# Nanobody side chains at an isomerase surface

The target was 5-carboxymethyl-2-hydroxymuconate isomerase from Alphaproteobacteria.

Target sequence: MAHLSFEYSANLEPELDLQAFCDLMRDVMRDSGVFPLGGIRVRGTRVDVCAVASGEPEIAFIDMTVRMGQGRDEATRTEVTETLYSAAEDWLRPRIGETPFALSLEIMEIDARFAEKRFNSLHAFLKAKDVSGG

Starting nanobody, numbered sequentially along its chain: EVKLVESGGGLVQPGGSLRLSCAASGFTGRIPSMGWYRQTPGKQRDLVADIFDMGDIQYGDSVKGRFTISRDNTKNTVYLQMNSLKPEDTAVYYCAAEIPGRGTQYYWGQGTQVTVSS

The two are predicted to dock like this:
């Protein structure tokens, strides 16, 4: 199970294709080799009400949180952080230009004792589709 | 080349037990998921059990409480303990593994026949 949630300042919406960013980050998680594909969910939330730094209206941000299952070692968590952040940064730099901007990412581990996911047909759907679609 | 090799199928009486195993070779990285699917002639492959690299498990509804999946990550091997077998469990059982990479790929074994007959 791997969730990437990003909150973005609303002033980015006219300037960036946020769905394309969402798709990129899903693809990066897929290609990392760390997560089952059926467990990957990426989502973005527009932040309409915020107060950032000194309050200039042009200041923008994207704040990313990855929630993943426990049990992956520190080296793996470090690699995921670097891979995801670098991919986001590379996509954003040419698009952000001179906008005052902050990009952040943190990882949180899901405590398996307090998590439930038994109603999930995604993994089976993906495997069954592979057999029939070749 | 990644290969999955199943073993442990056969003929068994109703109420009996079998243990299937599947070893993945030709890949040295982490395998995010391995599992068992079964197929009868003319039908799609149905989920029997999936196990993920963090240990979480998903069973098909008809096998819950009778079948147990387990995994040895050090050998890239998955096991299916099948208890209280019924004639409806008769099928070809396929091992499946998710191998990460560009365009995630799913690999399948050749299948092993399980026949439950009185």
């Amino acid at each position: 199970m791997a969730h990437l949630s990003f909150e973005y300042s609303a002033n980015l919406e006219p300037e960036l294709d946020l769905q394309a960013f969402c798709d990129l980050m899903r693809d990066v998680m897929r290609d990392s080799g760390v997560f089952p594909l059926g467990g990957i969910r990426v989502r973005g939330t527009r932040v309409d009400v915020c107060a950032v730094a000194s309050g200039e209206p042009e200041i923008a941000f994207i704040d990313m949180t990855v929630r993943m299952g426990q049990g992956r070692d520190e080296a793996t968590r470090t690699e995921v952080t670097e891979t995801l952040y670098s991919a986001a940064e590379d996509w954003l730099r040419p698009r952000i230009g001179e906008t005052p901007f902050a990009l952040s990412l943190e990882i949180m581990e899901i405590d398996a004792r307090f998590a439930e996911k038994r109603f999930n047909s995604l993994h089976a759907f993906l495997k069954a589709k592979d057999v029939s679609g070749g | 080349e990644v290969k999955l090799v199943e073993s442990g199928g056969g003929l068994v009486q109703p109420g009996g037990s079998l243990r299937l195993s599947c070893a993945a070779s030709g890949f040295t990285g982490r395998i995010p998921s391995m599992g068992w699917y079964r197929q009868t002639p003319g039908k799609q492959r149905d989920l029997v059990a999936d196990i993920f690299d963090m240990g979480d498990i998903q069973y098909g509804d008809s096998v819950k409480g009778r079948f147990t999946i387990s995994r040895d990550n050090t050998k890239n091997t998955v096991y299916l303990q099948m208890n209280s077998l019924k004639p409806e469990d008769t099928a070809v059982y396929y091992c499946a593994a998710e191998i990460p990479g560009r365009g995630t790929q799913y690999y399948w074994g050749q299948g092993t026949q399980v026949t439950v007959s009185s």

Every structure and binding outcome described here was computed rather than measured.

## CDR2 and CDR3 beside the target's lysines

Grafting D56R/Y106L onto the starting design, the first incumbent, loosened its predicted grip. In CDR2, D56 had formed a salt bridge with target K117, while Y106 in CDR3 had rested against target L126, K127 and D130. The new design could not be placed reliably. Charge repulsion and the loss of an aromatic ring were both plausible causes.

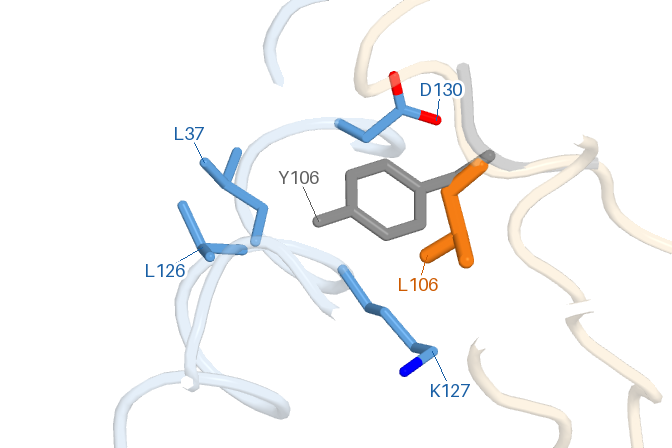
Y106L is overlaid on the earlier pose, with the old side chain gray, the new one orange, and target L37, L126, K127 and D130 blue. Here and below, any dashes link polar atoms that lie close in one sampled model; some don't hold up in repeat predictions, and the text doesn't count them.

## Along CDR2

Carrying M54S, the binder was predicted to be about as strong as the incumbent, which was retained. Methionine had lain against target G71 and R72, whereas serine only grazed Q70 and R72. Framework L47 also lost contact with target A124, so neither patch of packing seemed essential.

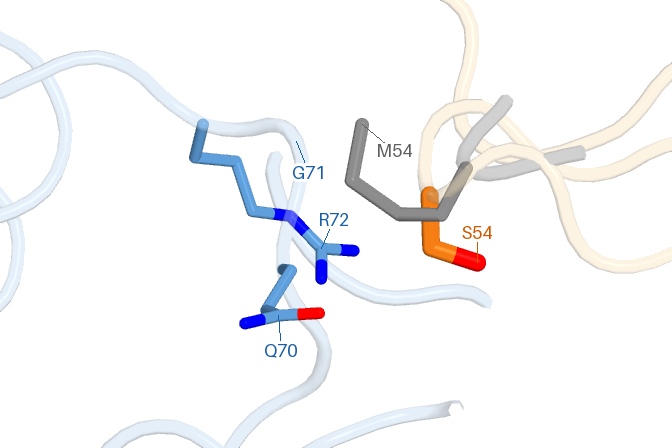
M54S is shown beside target Q70, G71 and R72.

Taken alone, D56N was expected to bind less tightly than the incumbent. Asparagine has roughly the shape of aspartate but lacks the charge that had paired with target K117. No dependable pose emerged, but the change probably removed an attraction and supplied nothing in return.

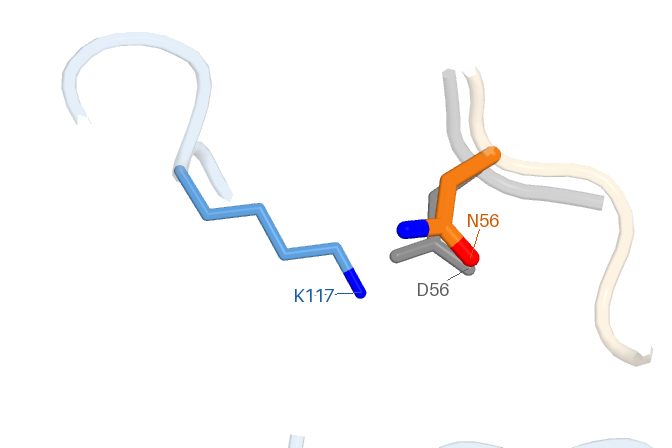
D56N is shown beside target K117.

The F52S design was a weaker predicted binder than the incumbent. F52 had nestled against target P36 and H123, both good partners for an aromatic face. The new binding geometry was uncertain, though a small, polar serine could hardly have covered both rings.

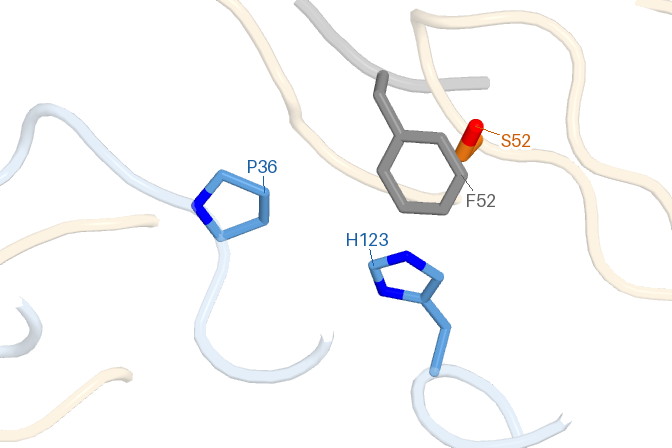
F52S is shown with target P36 and H123.

F52L, when placed in the incumbent, shifted computed binding unfavorably, again without a trustworthy pose. Leucine preserved hydrophobicity, which suggested that target P36 and H123 also needed the size or flatness of phenylalanine.

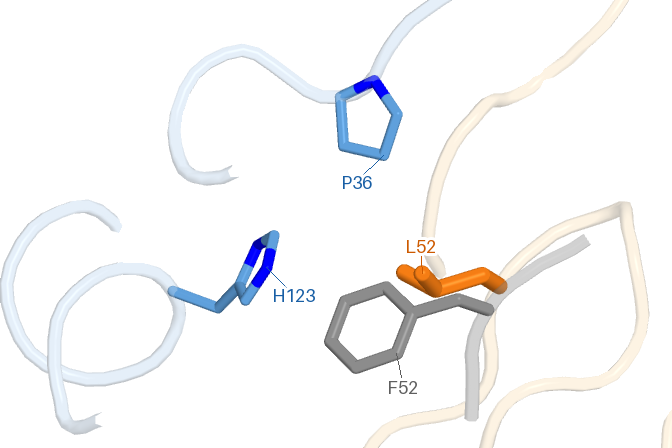
F52L is shown with target P36 and H123.

The D56W design was predicted to bind more tightly and became the incumbent. Tryptophan gave up the salt bridge but still lay against target K117 and also reached H123. Elsewhere, the backbone of binder G103 gained a hydrogen bond to target D31. Lysine has a long hydrocarbon stem, and a broad ring covering it and the nearby histidine may have more than repaid the lost charge pair.

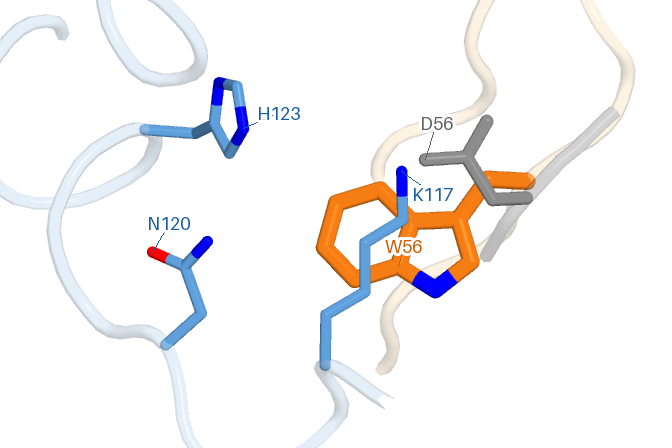
D56W is shown among target K117, N120 and H123.

## CDR3 and the neighboring loops

Grafting P100N/Y106H onto the incumbent greatly loosened its modelled grip. These CDR3 positions had met two parts of the target, P100 at G33 and Y106 at L126, K127 and D130. Asparagine may have relaxed a useful bend, and histidine offered a smaller ring. No reliable complex was obtained, and the two effects could not be separated.

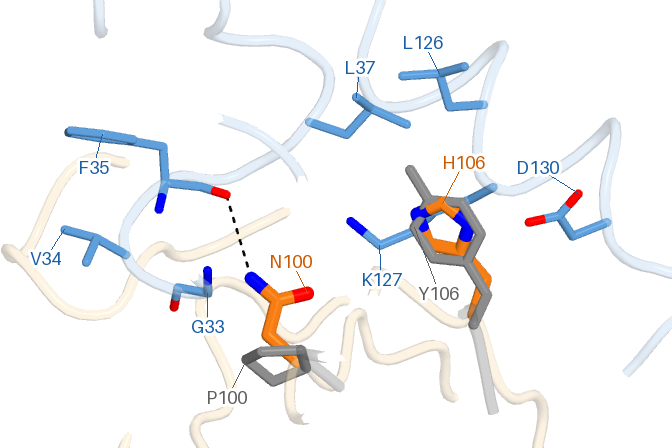
P100N/Y106H is shown with target G33, V34, F35, L37, L126, K127 and D130.

Carrying G103A, the binder was essentially no different in predicted strength, and the change was not kept. The backbone hydrogen bond to target D31 disappeared, as did contact between binder T104 and target L37. That bond was therefore unlikely to have been the main benefit of D56W.

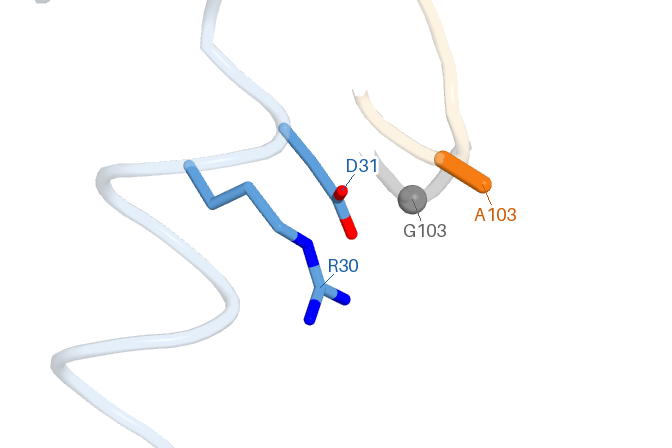
G103A is shown near target R30 and D31.

Taken together, M54T/Q105R tightened predicted binding and gave the next incumbent. Position 54 exchanged target G71 and R72 for G69. Q105 had made no persistent contact, but arginine reached target L37 and hydrogen-bonded to the backbone of target R30, despite that residue's like charge. Binder S33, G103 and T104 lost their respective contacts with target K127, D31 and R30. Arginine's reach offered a plausible explanation, although neither change was tested alone.

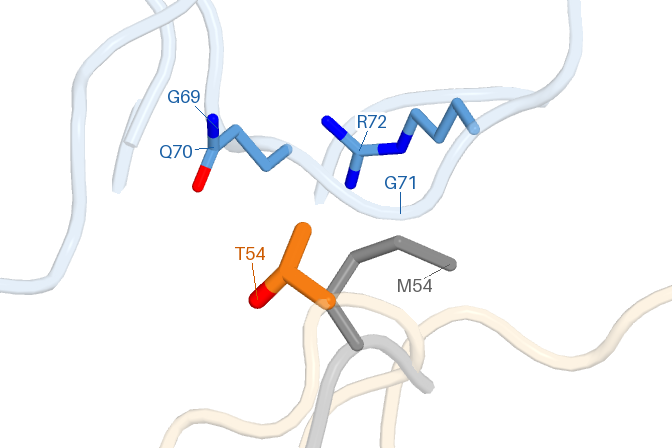
M54T is shown beside target G69, Q70, G71 and R72.

The Y106W design was about equal to the incumbent in computed binding, so tyrosine stayed. Tryptophan preserved the contacts with target K127 and D130 and added L37. Tyrosine apparently already supplied enough aromatic surface.

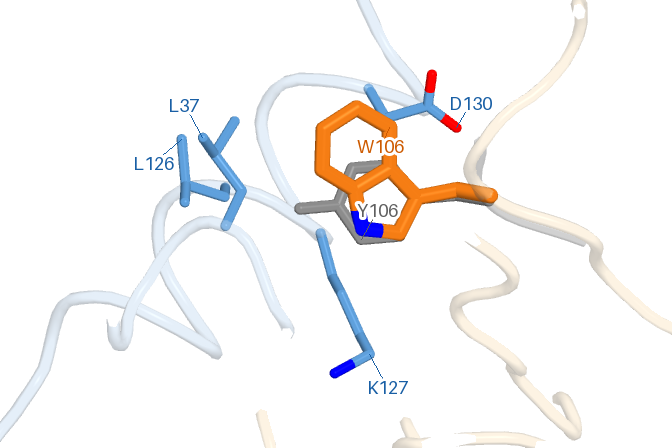
Y106W is shown with target L37, L126, K127 and D130.

P32V/E98V, when placed in the incumbent, shifted predicted binding sharply for the worse and left no credible pose. P32 in CDR1 and E98 in CDR3 had both touched target P36, and E98 had hydrogen-bonded to the backbone of target L37. A valine side chain could not make that bond, and its branching may have fitted poorly at either position.

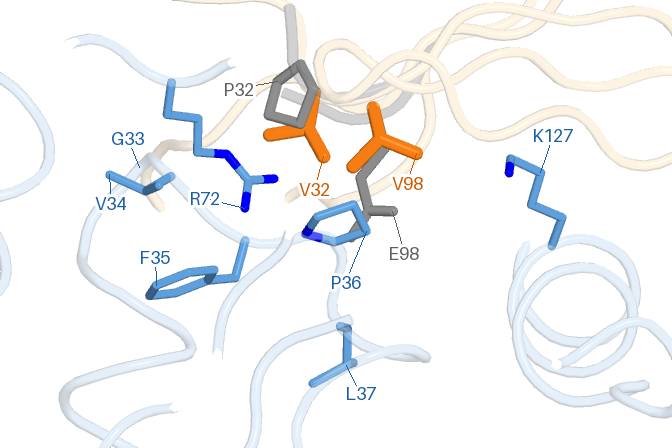
P32V/E98V is overlaid on the earlier pose with target G33, V34, F35, P36, L37, R72 and K127.

## Polar contacts around the interface

The Q58L design was expected to bind about as well as the incumbent and was not adopted. In CDR2, glutamine's hydrogen bond to the backbone of target N120 gave way to leucine packing against R118. The two interactions may have been of similar value, or both minor.

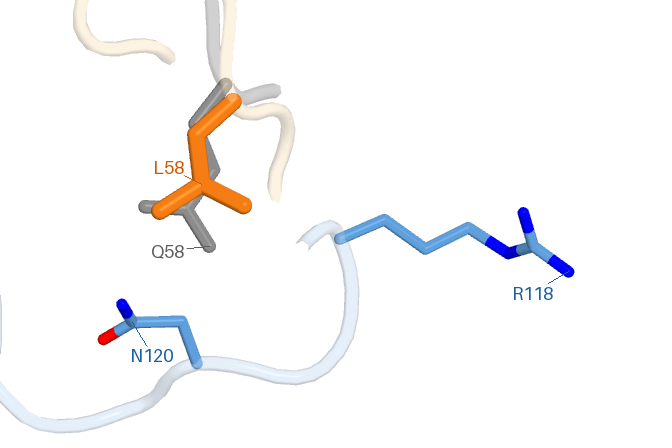
Q58L is shown near target R118 and N120.

Grafting Q58Y/R105I onto the incumbent severely weakened its predicted hold, and its placement became uncertain. Both original side chains had bonded to the target backbone, Q58 at N120 and R105 at R30. The tolerance of Q58L cast suspicion on the shorter, nonpolar isoleucine, but a bulky tyrosine could also have interfered.

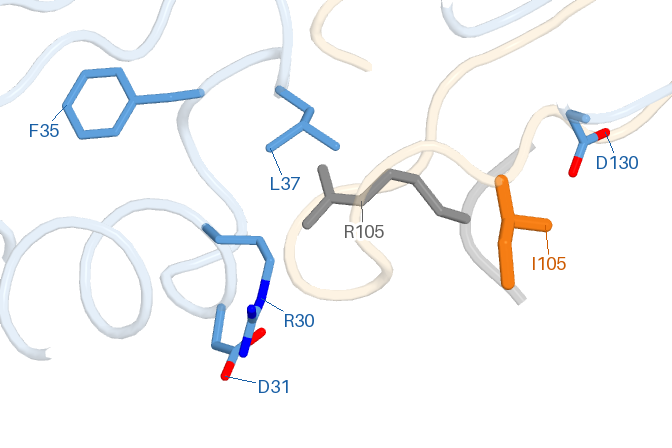
R105I is overlaid on the earlier pose with target R30, D31, F35, L37 and D130.

Carrying R30Y/D53G, the binder was predicted to be weaker than the incumbent. Its own R30, in CDR1, had sat against the like-charged target R72, and tyrosine met V34 instead. Glycine removed the salt bridge from binder D53 to that same R72. Binder S33 and Y106 regained contacts with target K127 and L126, respectively. The lost bridge may have outweighed these gains, though tyrosine could have shared the blame.

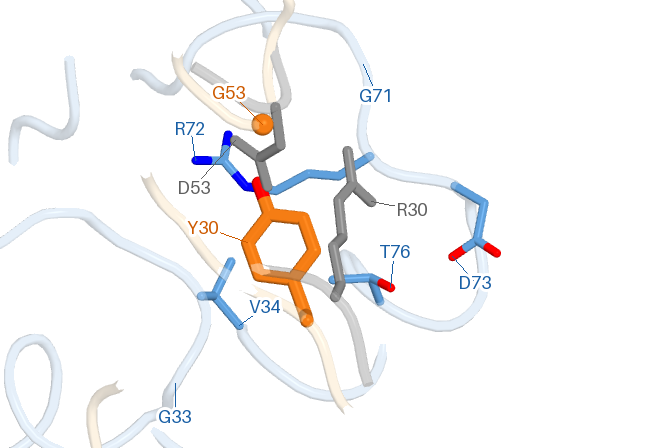
R30Y/D53G is shown with target G33, V34, G71, R72, D73 and T76.

On its own, Y106D was expected to bind far less tightly than the incumbent, and it yielded no settled pose. Tyrosine had lain across target K127 and D130. Aspartate might have paired with the lysine, but probably sacrificed packing while bringing a negative charge close to D130.

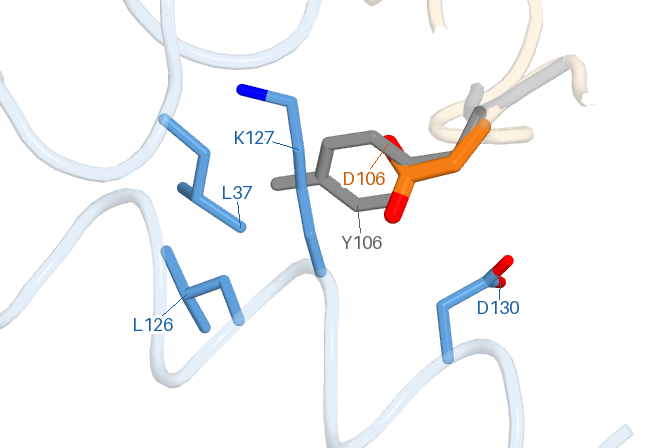
Y106D is overlaid on the earlier pose with target L37, L126, K127 and D130.

## Around target P36

The P32G design was a much stronger predicted binder and replaced the incumbent. Glycine only brushed target P36, where proline had packed, and binder A96 lost contact with target K127. The gains lay nearby in CDR1: R30 hydrogen-bonded to target T76 and the backbone of target G33, and S33 recovered its bond to target K127. A smaller, more flexible residue probably let the loop settle where its neighbors could bond.

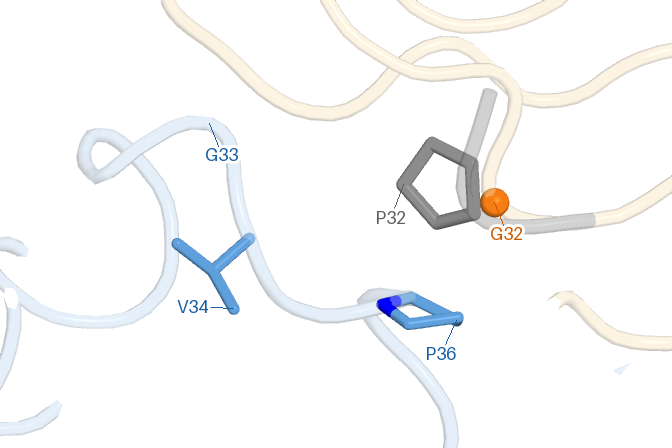
P32G is shown beside target G33, V34 and P36.

F52T, when placed in this incumbent, greatly reduced predicted binding and was discarded. Threonine still touched target H123 but lost P36. Binder R30 lost both new hydrogen bonds and lay near the like-charged target R72, while binder W56 exchanged target H123 for E116. A new contact from binder S33 to H123 did not compensate. The phenyl ring seemed to help position both CDR1 and CDR2.

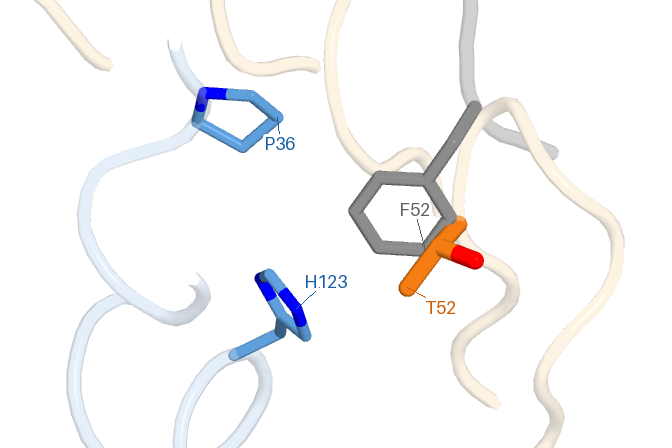
F52T is shown with target P36 and H123.

## The whole interface

The best design combined P32G/M54T/D56W/Q105R and was predicted to bind far better than the start.

Final sequence: EVKLVESGGGLVQPGGSLRLSCAASGFTGRIGSMGWYRQTPGKQRDLVADIFDTGWIQYGDSVKGRFTISRDNTKNTVYLQMNSLKPEDTAVYYCAAEIPGRGTRYYWGQGTQVTVSS

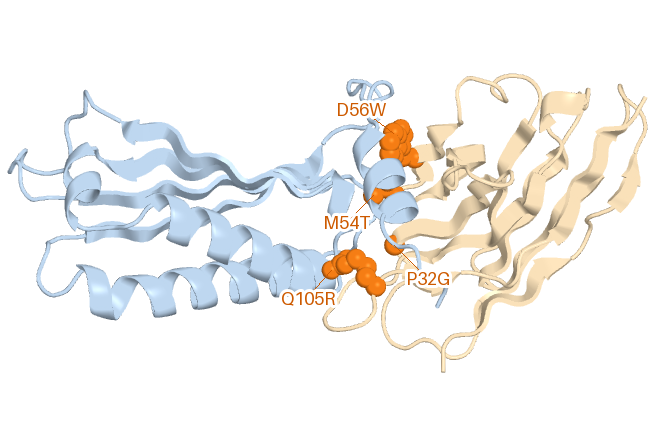
The final complex is shown with the target pale blue, the binder pale orange and the side chains that differ from the start as orange spheres.

The predictions favored aromatic side chains at three binder positions: phenylalanine at 52 against target P36 and H123, tryptophan at 56 against K117 and H123, and tyrosine or tryptophan at 106 against K127 and D130. They also favored glycine at 32, which accompanied better hydrogen bonding by its neighbors.

Polar contacts completed the interface. Binder D53 paired with target R72, and the long side chains of E98 and R105 reached the target backbone, although these three were only changed alongside other positions. Binder R30, D50 and R102 formed salt bridges with target E79, K127 and D31, respectively, whose individual worth was untested. Positions 54, 58 and 103 tolerated some variation.

The predictions argued against smaller, nonaromatic residues at 52, asparagine at 56 and aspartate at 106. More tentatively, from paired changes, they disfavored arginine at 56 and the loss of D53, E98, P100 or R105. Beside this target's lysines, positions 56 and 106 both fared better with a broad ring than with an opposite charge.